The target is a flavin reductase-like domain-containing protein from Bacilli.

Target sequence: MLYEMSKLNESDKYRLLTSCIVPRPIAWVTTIDTQGIVNAAPFSFFTGVSIEPPLVIFAVERRKGEKKDTIVNIENTKEFVINLVTEKTVKQMNETSPDYEPEIDEMQSAKLTPIRSHFVKPPSIKESPIHLECTLDQVIEIGSSPHSLVIGKVEYITVEDELIDDDRISMKDLQAVGRLGGKWYTETTSLFELDRLDWRKKEV

Starting minibinder: MKLLDKDARVYPGGIFRIDFDYEDDRKNWVALVISIDKDGNIKVNQYGENGVEASKEQIEEAYKEKEEAYKEYLKEKKKKQ

The two are predicted to dock like this:
């Protein structure tokens, strides 16, 4: 099947694009507003984009033409935490995805435990084994909707000690969850390795 | 409870916020957050294992620190005009 994107309506563009760009990592973002109300929400338009400095991006669509609370809080406070989503937490993560009113603390609603972050004021989610503590680099409006593209600098990373094996994060024990098209998710438990090819075996 | 940190900031809209971070006897984090808007209306939020009620002394401290922080906020705002 050949799809001409310019002939699709916006809903069909979204459905097709998000079914082709899979599996997607999930940014489970915690923020705090100017009055101390915690917010948590997941976003799957997420990736790393730089090592020096260490930068990540995620994109947030508008809600009925308005910025989501995550973007309002990031613009006002310049700080956020990205929490890894695992098999143990994916259902609780899903409970944070509805558009709640600003006064609602999604962590409390989803029975999640806030813990003190080391560098930033937004809490980390205790039930998540990896936390990226971020400061805002910039927010860019993208497309006609628009989406807010958040660029964050990763200041601190915390990793649950049980995941550390011989100075590395255990991919076997991590059990990260990826987003697929529609309502589908995937586990990352079917693992394999590929050796790096060495094309420079000749004399140095 | 053991006070770990106290952090005060002024946010867009002239909202002052002061955070008190505590550690309880079991080393659990507990936080008390006091915010005061531009009209002087106070809001108290708390999170962690057990909440902490704001004392009268802490509320008085928040208003005092707001006055100092707000002077600097207004000065910086005028520079940008």

All structures and binding effects here are computed rather than measured, and may be mistaken.

The first variant is Gln58Asn, at a position in the binder's helix that makes no lasting contact with the target. It is predicted to bind better and becomes the running best. Asn58 also stays off the target, but binder Arg17 now meets target Thr34, and binder Tyr47 gains contact with target Pro123 and a hydrogen bond to the Lys121 backbone. Any benefit is presumably indirect.

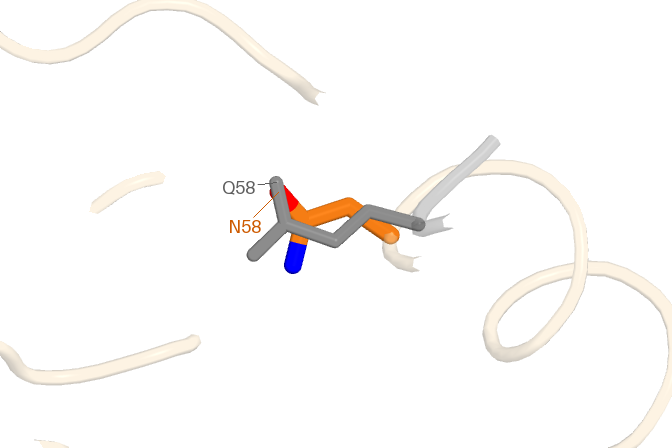
Gln58Asn, with the old side chain gray and the new one orange; target residues, blue in close-ups, are too distant to appear here. Dashes in these pictures mark polar contacts in a single prediction; the discussion ignores those that don't recur across predictions.

Pro12Leu replaces a binder loop residue that rests against target Asn76. The variant ranks far lower, and no reliable bound arrangement emerges. Proline restricts the backbone, so it may hold this loop in a shape that leucine cannot maintain.

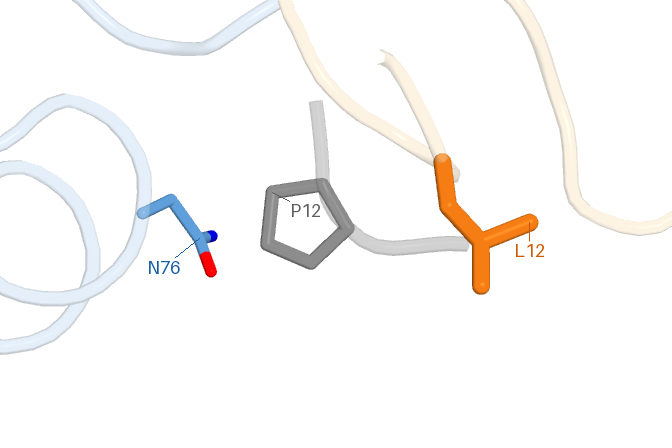
Pro12Leu overlaid on the earlier pose, beside target Asn76.

In the binder's first strand, Leu4Ser changes a side chain lying against target Arg116. The predicted effect is strongly negative. The binder cannot be placed with confidence, perhaps because small, polar serine cannot cover the hydrocarbon part of the arginine as leucine can.

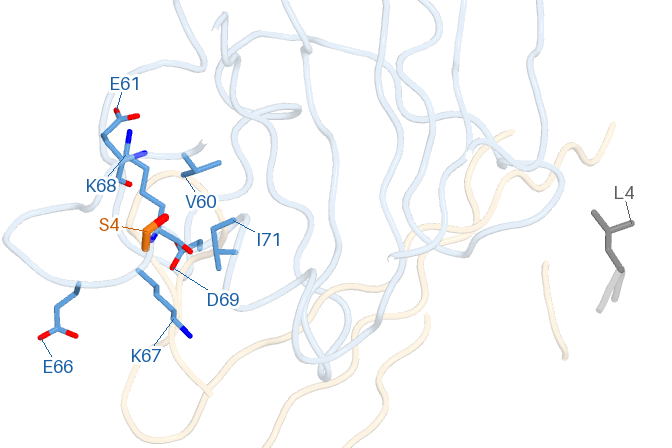
Leu4Ser overlaid on the earlier pose, with target residues including Val60, Glu61, Lys67 and Asp69.

Arg17Ile alters a second-strand residue that touches target Ile32 and Thr34 and hydrogen-bonds to the Asp33 backbone. This variant is expected to be a much weaker binder. Its placement is uncertain, and a likely cause is that isoleucine has neither the reach nor the side-chain donor for that bond.

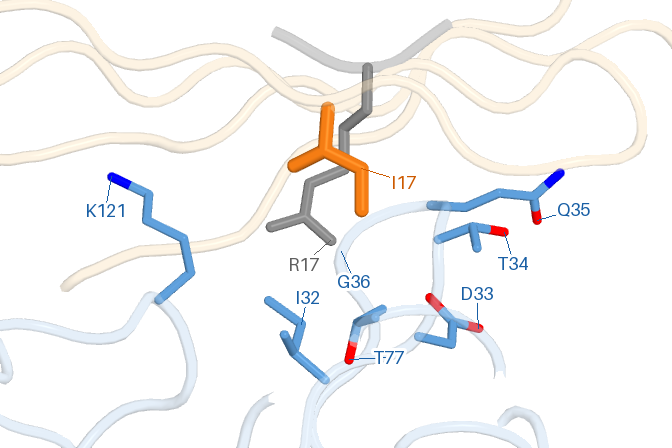
Arg17Ile overlaid on the earlier pose, with target Ile32 through Gly36, Thr77 and Lys121.

Asp21Pro exchanges the binder aspartate that forms salt bridges with target Arg116 and Lys121. It comes out far behind in the prediction, without a dependable pose. Proline removes both the negative charge and a backbone NH, so lost pairing, a distorted strand or both could be responsible.

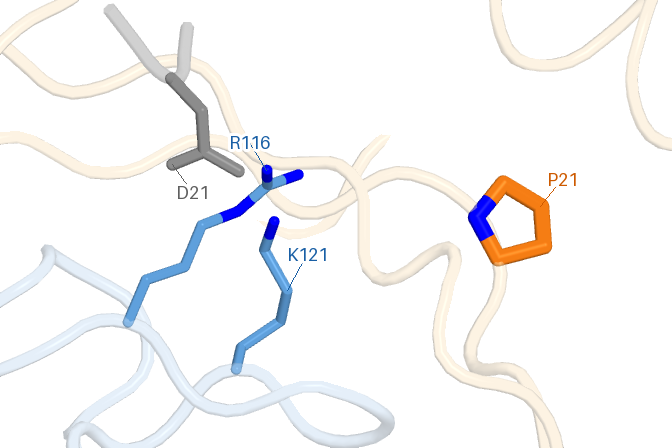
Asp21Pro overlaid on the earlier pose, near target Arg116 and Lys121.

Arg17Tyr and Asn45Ile are tried together. Both original residues hydrogen-bond to the target backbone, Arg17 at Asp33 and Asn45 at Gln35, and the asparagine also touches target Gly36. The pair is predicted to bind far worse. No convincing complex forms, which suggests that these backbone bonds matter, although the two mutations' shares cannot be separated.

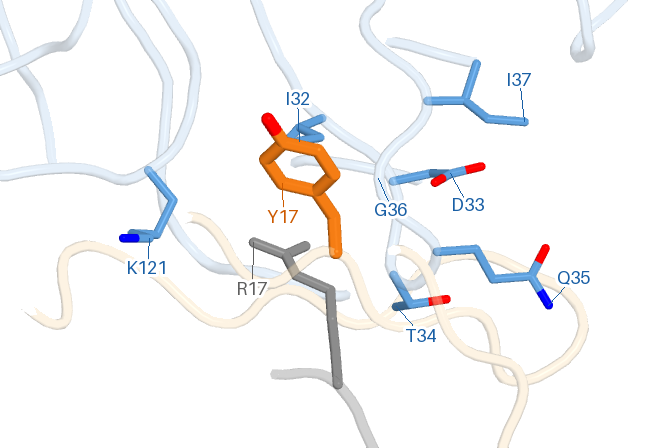
Arg17Tyr overlaid on the earlier pose, with target Ile32 through Ile37 and Lys121.

Lys43Glu reverses the charge of a fourth-strand residue that lies against target Gln35 and hydrogen-bonds to it. The variant ranks much lower, and its binding position is unresolved. Glutamate is shorter and cannot donate a hydrogen bond as lysine does, which may loosen the hold on this target loop.

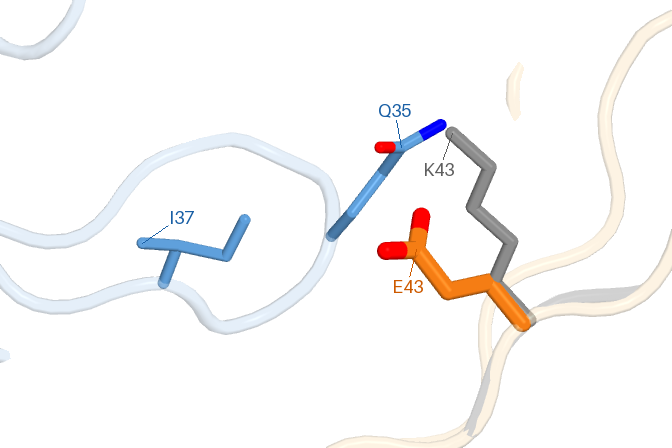
Lys43Glu overlaid on the earlier pose, near target Gln35 and Ile37.

Glu53Lys reverses a charge in a binder loop with no persistent target contact. The predicted effect is positive, and the mutation joins Gln58Asn in the running best. Lys53 stays clear of the target too. Elsewhere, binder Asp5 gains a salt bridge to target Lys121, binder Glu49 trades its bridge to target Lys126 for contact with Ile115, and binder Tyr47 loses its backbone hydrogen bond. These mixed shifts offer no clear explanation.

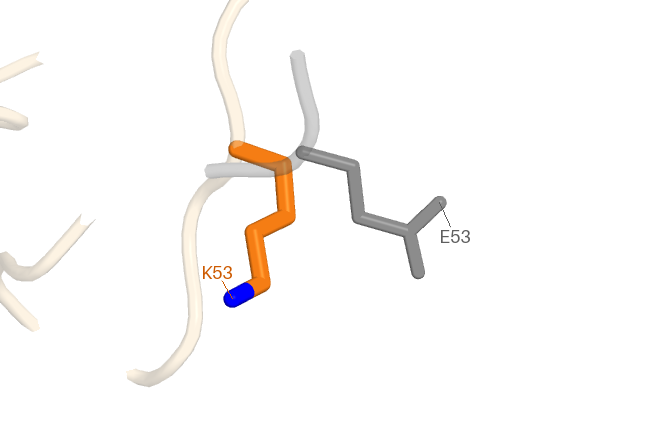
Glu53Lys, with the previous binder overlaid on the new pose and no target residue near enough to draw.

Asp19Phe puts an aromatic ring where the binder's aspartate only grazes target Lys121. The variant comes out well behind in the prediction. Phe19 reaches target Ile32 and Lys121, and binder Arg17 gains a bond to the target's Thr34 backbone. However, binder Tyr11, Val33 and Ser35 lose their respective contacts with target Thr34, Gly36 and Gln35. The bulky ring may push the sheet out of its fit with that loop.

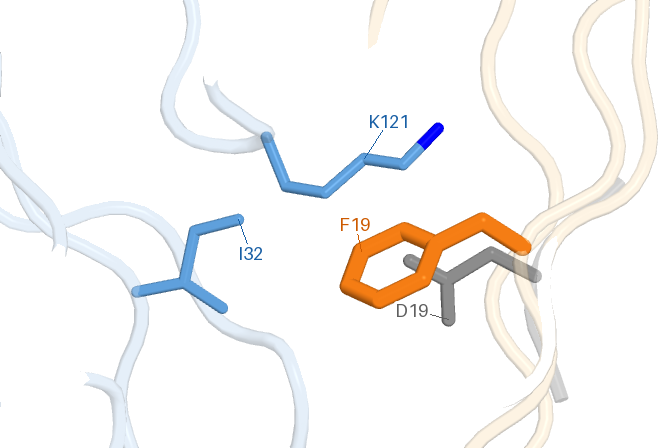
Asp19Phe with target Ile32 and Lys121.

Lys43Pro and Asn45Lys change two binder residues that hydrogen-bond to target Gln35, the latter through the target backbone. This combination is expected to be a weaker binder. Pro43 has no stable partner, Lys45 lies against target Gly36 and Ile37, and binder Ile42 picks up contact with Gln35. The new packing apparently does not repay the lost hydrogen bonds, and proline may also disturb the strand.

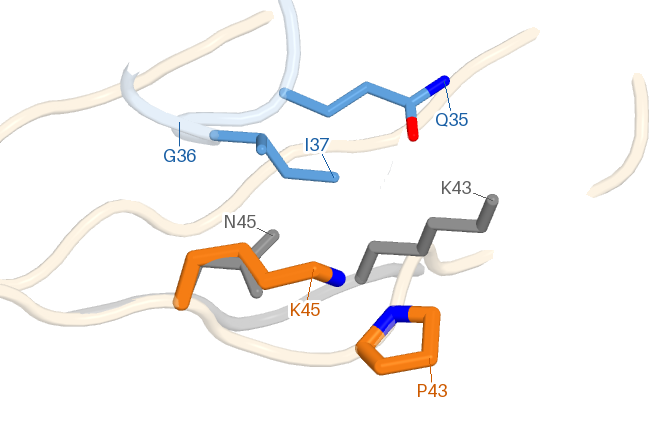
Lys43Pro and Asn45Lys with target Gln35, Gly36 and Ile37.

Asp21Gln substitutes a neutral amide for the binder carboxylate paired with target Arg116 and Lys121. It ranks lower. Gln21 still touches Arg116 and hydrogen-bonds to it, but the salt bridges are gone. Binder Glu49 regains its bridge to target Lys126, while binder Arg9 sits near the similarly charged target Lys121. A hydrogen bond seems an incomplete substitute for negative charge at this basic patch.

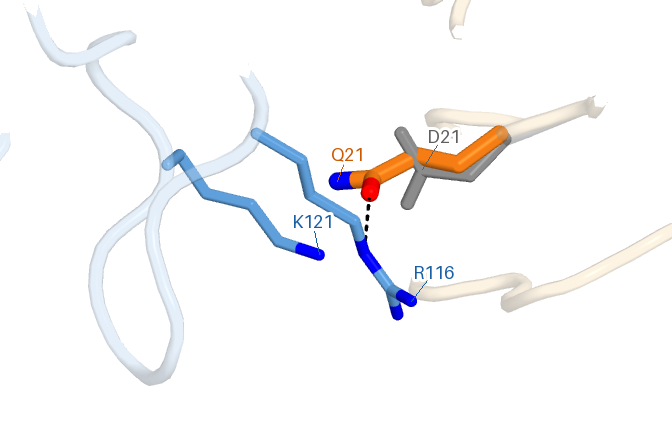
Asp21Gln with target Arg116 and Lys121.

Ala31Met comes paired with Tyr47Phe. In the binder, Ala31 has no regular target contact, while Tyr47 sits on target Ile32, Val38 and Pro123. The variant is predicted to bind better, and both mutations enter the running best. Phe47 keeps those partners and adds target Pro114, while Met31 just brushes target Lys121. That lysine now pairs with binder Asp19 and releases Asp5 and Asp21. A ring without a hydroxyl plausibly suits this nonpolar patch, but neither mutation is tested alone.

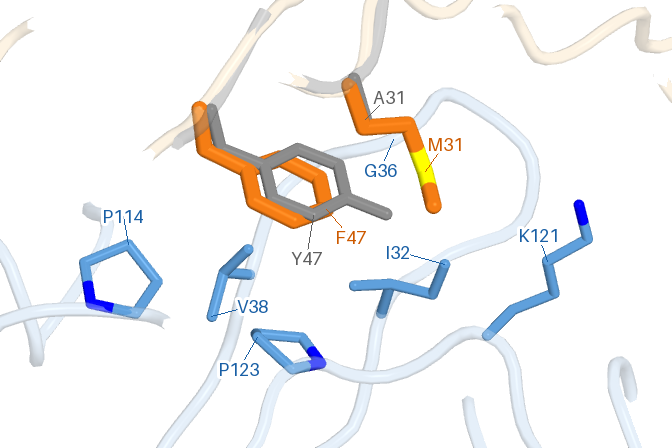
Ala31Met and Tyr47Phe among target Ile32, Val38, Pro114, Lys121 and Pro123.

Leu4Phe enlarges the binder side chain resting on target Arg116. The predicted effect is large and negative, with no trustworthy pose. Since serine also fares poorly here, the position seems to need leucine's size and shape as well as its hydrophobicity.

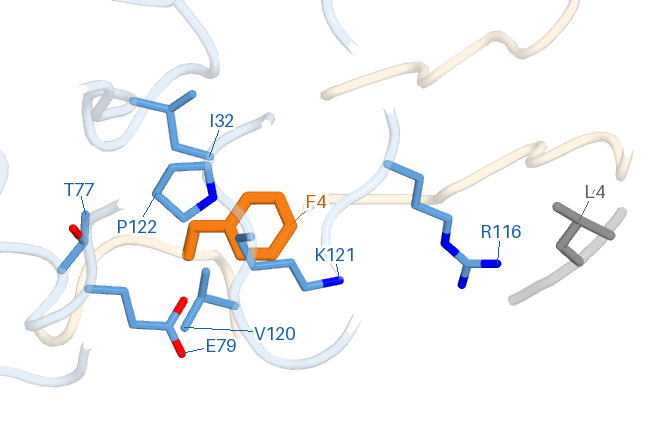
Leu4Phe overlaid on the earlier pose, with target residues including Arg116, Val120 and Lys121.

Arg9Asp flips the charge of a first-strand residue that pairs with target Glu79 and touches Lys121. The variant ranks about level with the running best and is not kept. Asp9 makes no lasting contact, and binder Asn45 loses touch with target Ile37. The salt bridge may contribute little, or its loss may be offset by having less positive charge near Lys121.

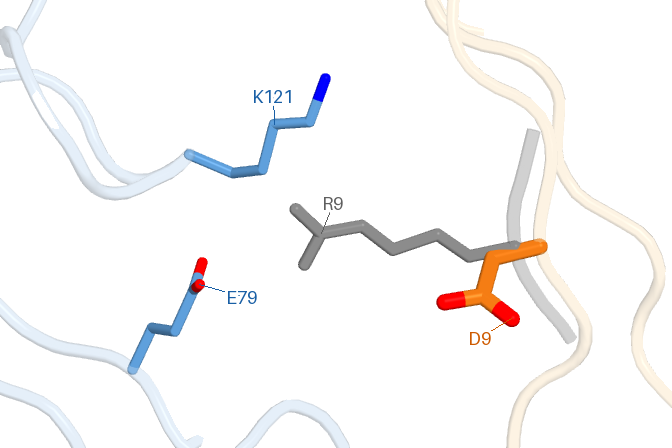
Arg9Asp with target Glu79 and Lys121.

Asp5Glu and Trp29Glu arrive together. Binder Asp5 only skims target Arg116 and Lys121, whereas Trp29 spreads across target Pro114, Ile115, Arg116 and Pro123. A far weaker binder is expected. Glu5 is out of steady contact, Glu29 retains only Arg116, and binder Leu4 and Asn45 lose their packing against target Arg116 and Ile37, respectively. Removing the broad indole surface is the likelier cause, though this variant does not isolate it.

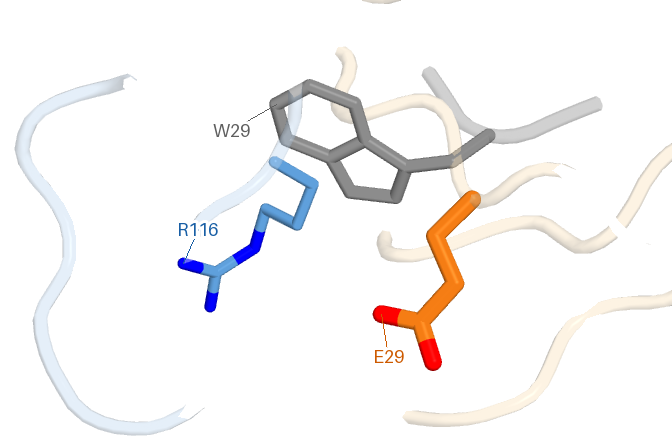
Trp29Glu beside target Arg116, with the previous binder overlaid on the new pose.

Asp21Leu places a nonpolar side chain where the binder's aspartate lies against target Arg116 and forms a salt bridge with it. The variant is predicted to bind much worse. Leu21 still touches the arginine but cannot pair with its charge, and binder Leu4, Trp29 and Asn45 lose contact with target Arg116, Pro123 and Ile37, respectively. All three replacements point to a need for negative charge here, with glutamine's hydrogen bond perhaps softening the loss.

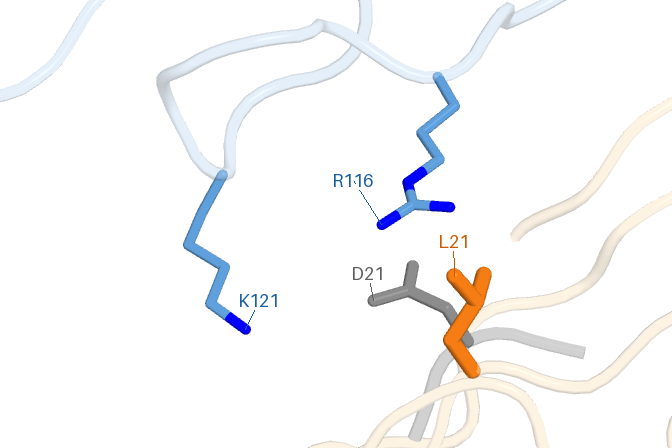
Asp21Leu with target Arg116 and Lys121.

Asp7Glu lengthens a first-strand side chain that forms a salt bridge with target Lys121. Predicted binding is essentially unchanged, so the running best keeps Asp7. Glu7 preserves the same contacts, and binder Asp21 regains its bridge to that lysine. The flexible lysine can probably accommodate either acid.

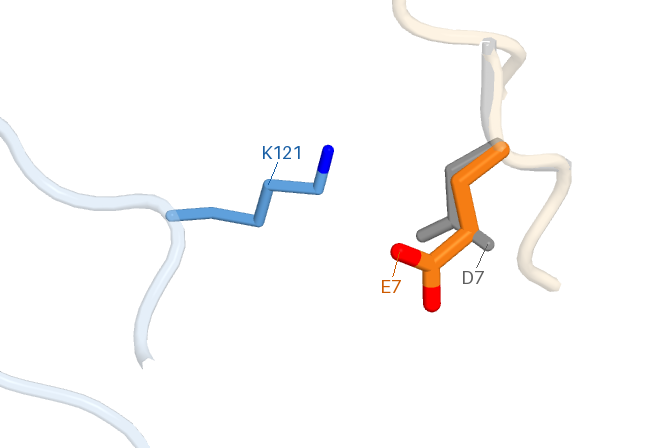
Asp7Glu with target Lys121.

The best design overall carries Ala31Met, Tyr47Phe, Glu53Lys and Gln58Asn. It ranks far higher than the starting binder, and its interface is predicted with confidence.

Final sequence: MKLLDKDARVYPGGIFRIDFDYEDDRKNWVMLVISIDKDGNIKVNQFGENGVKASKENIEEAYKEKEEAYKEYLKEKKKKQ

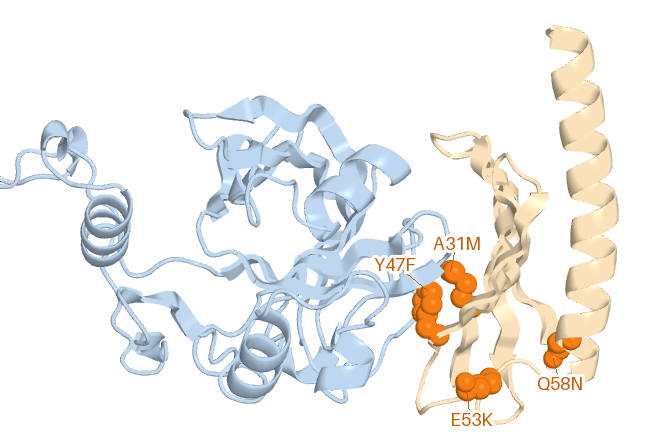
The final complex, with the target pale blue, the binder pale orange and the side chains that differ from the start as orange spheres.

The predictions favor a binder sheet that matches three neighboring surfaces on this target. The nonpolar patch of target Ile32, Val38, Pro114, Ile115 and Pro123 suits aromatic side chains, supplied by binder Trp29 and Phe47, the latter introduced alongside Met31. The basic target residues Arg116 and Lys121 suit acids, especially binder Asp21, with leucine at position 4 and either aspartate or glutamate at 7. The target stretch from Asp33 to Gly36 suits the hydrogen bonds of binder Arg17, Lys43 and Asn45.

The predictions also favor keeping binder Pro12, along with Lys53 and Asn58, whose benefit no direct contact explains. The salt bridge from binder Arg9 appears dispensable. The changes to avoid in the binder are neutralizing position 21, putting a bulky ring at 19, shrinking or enlarging Leu4, and giving up the hydrogen-bond donors or, probably, the tryptophan.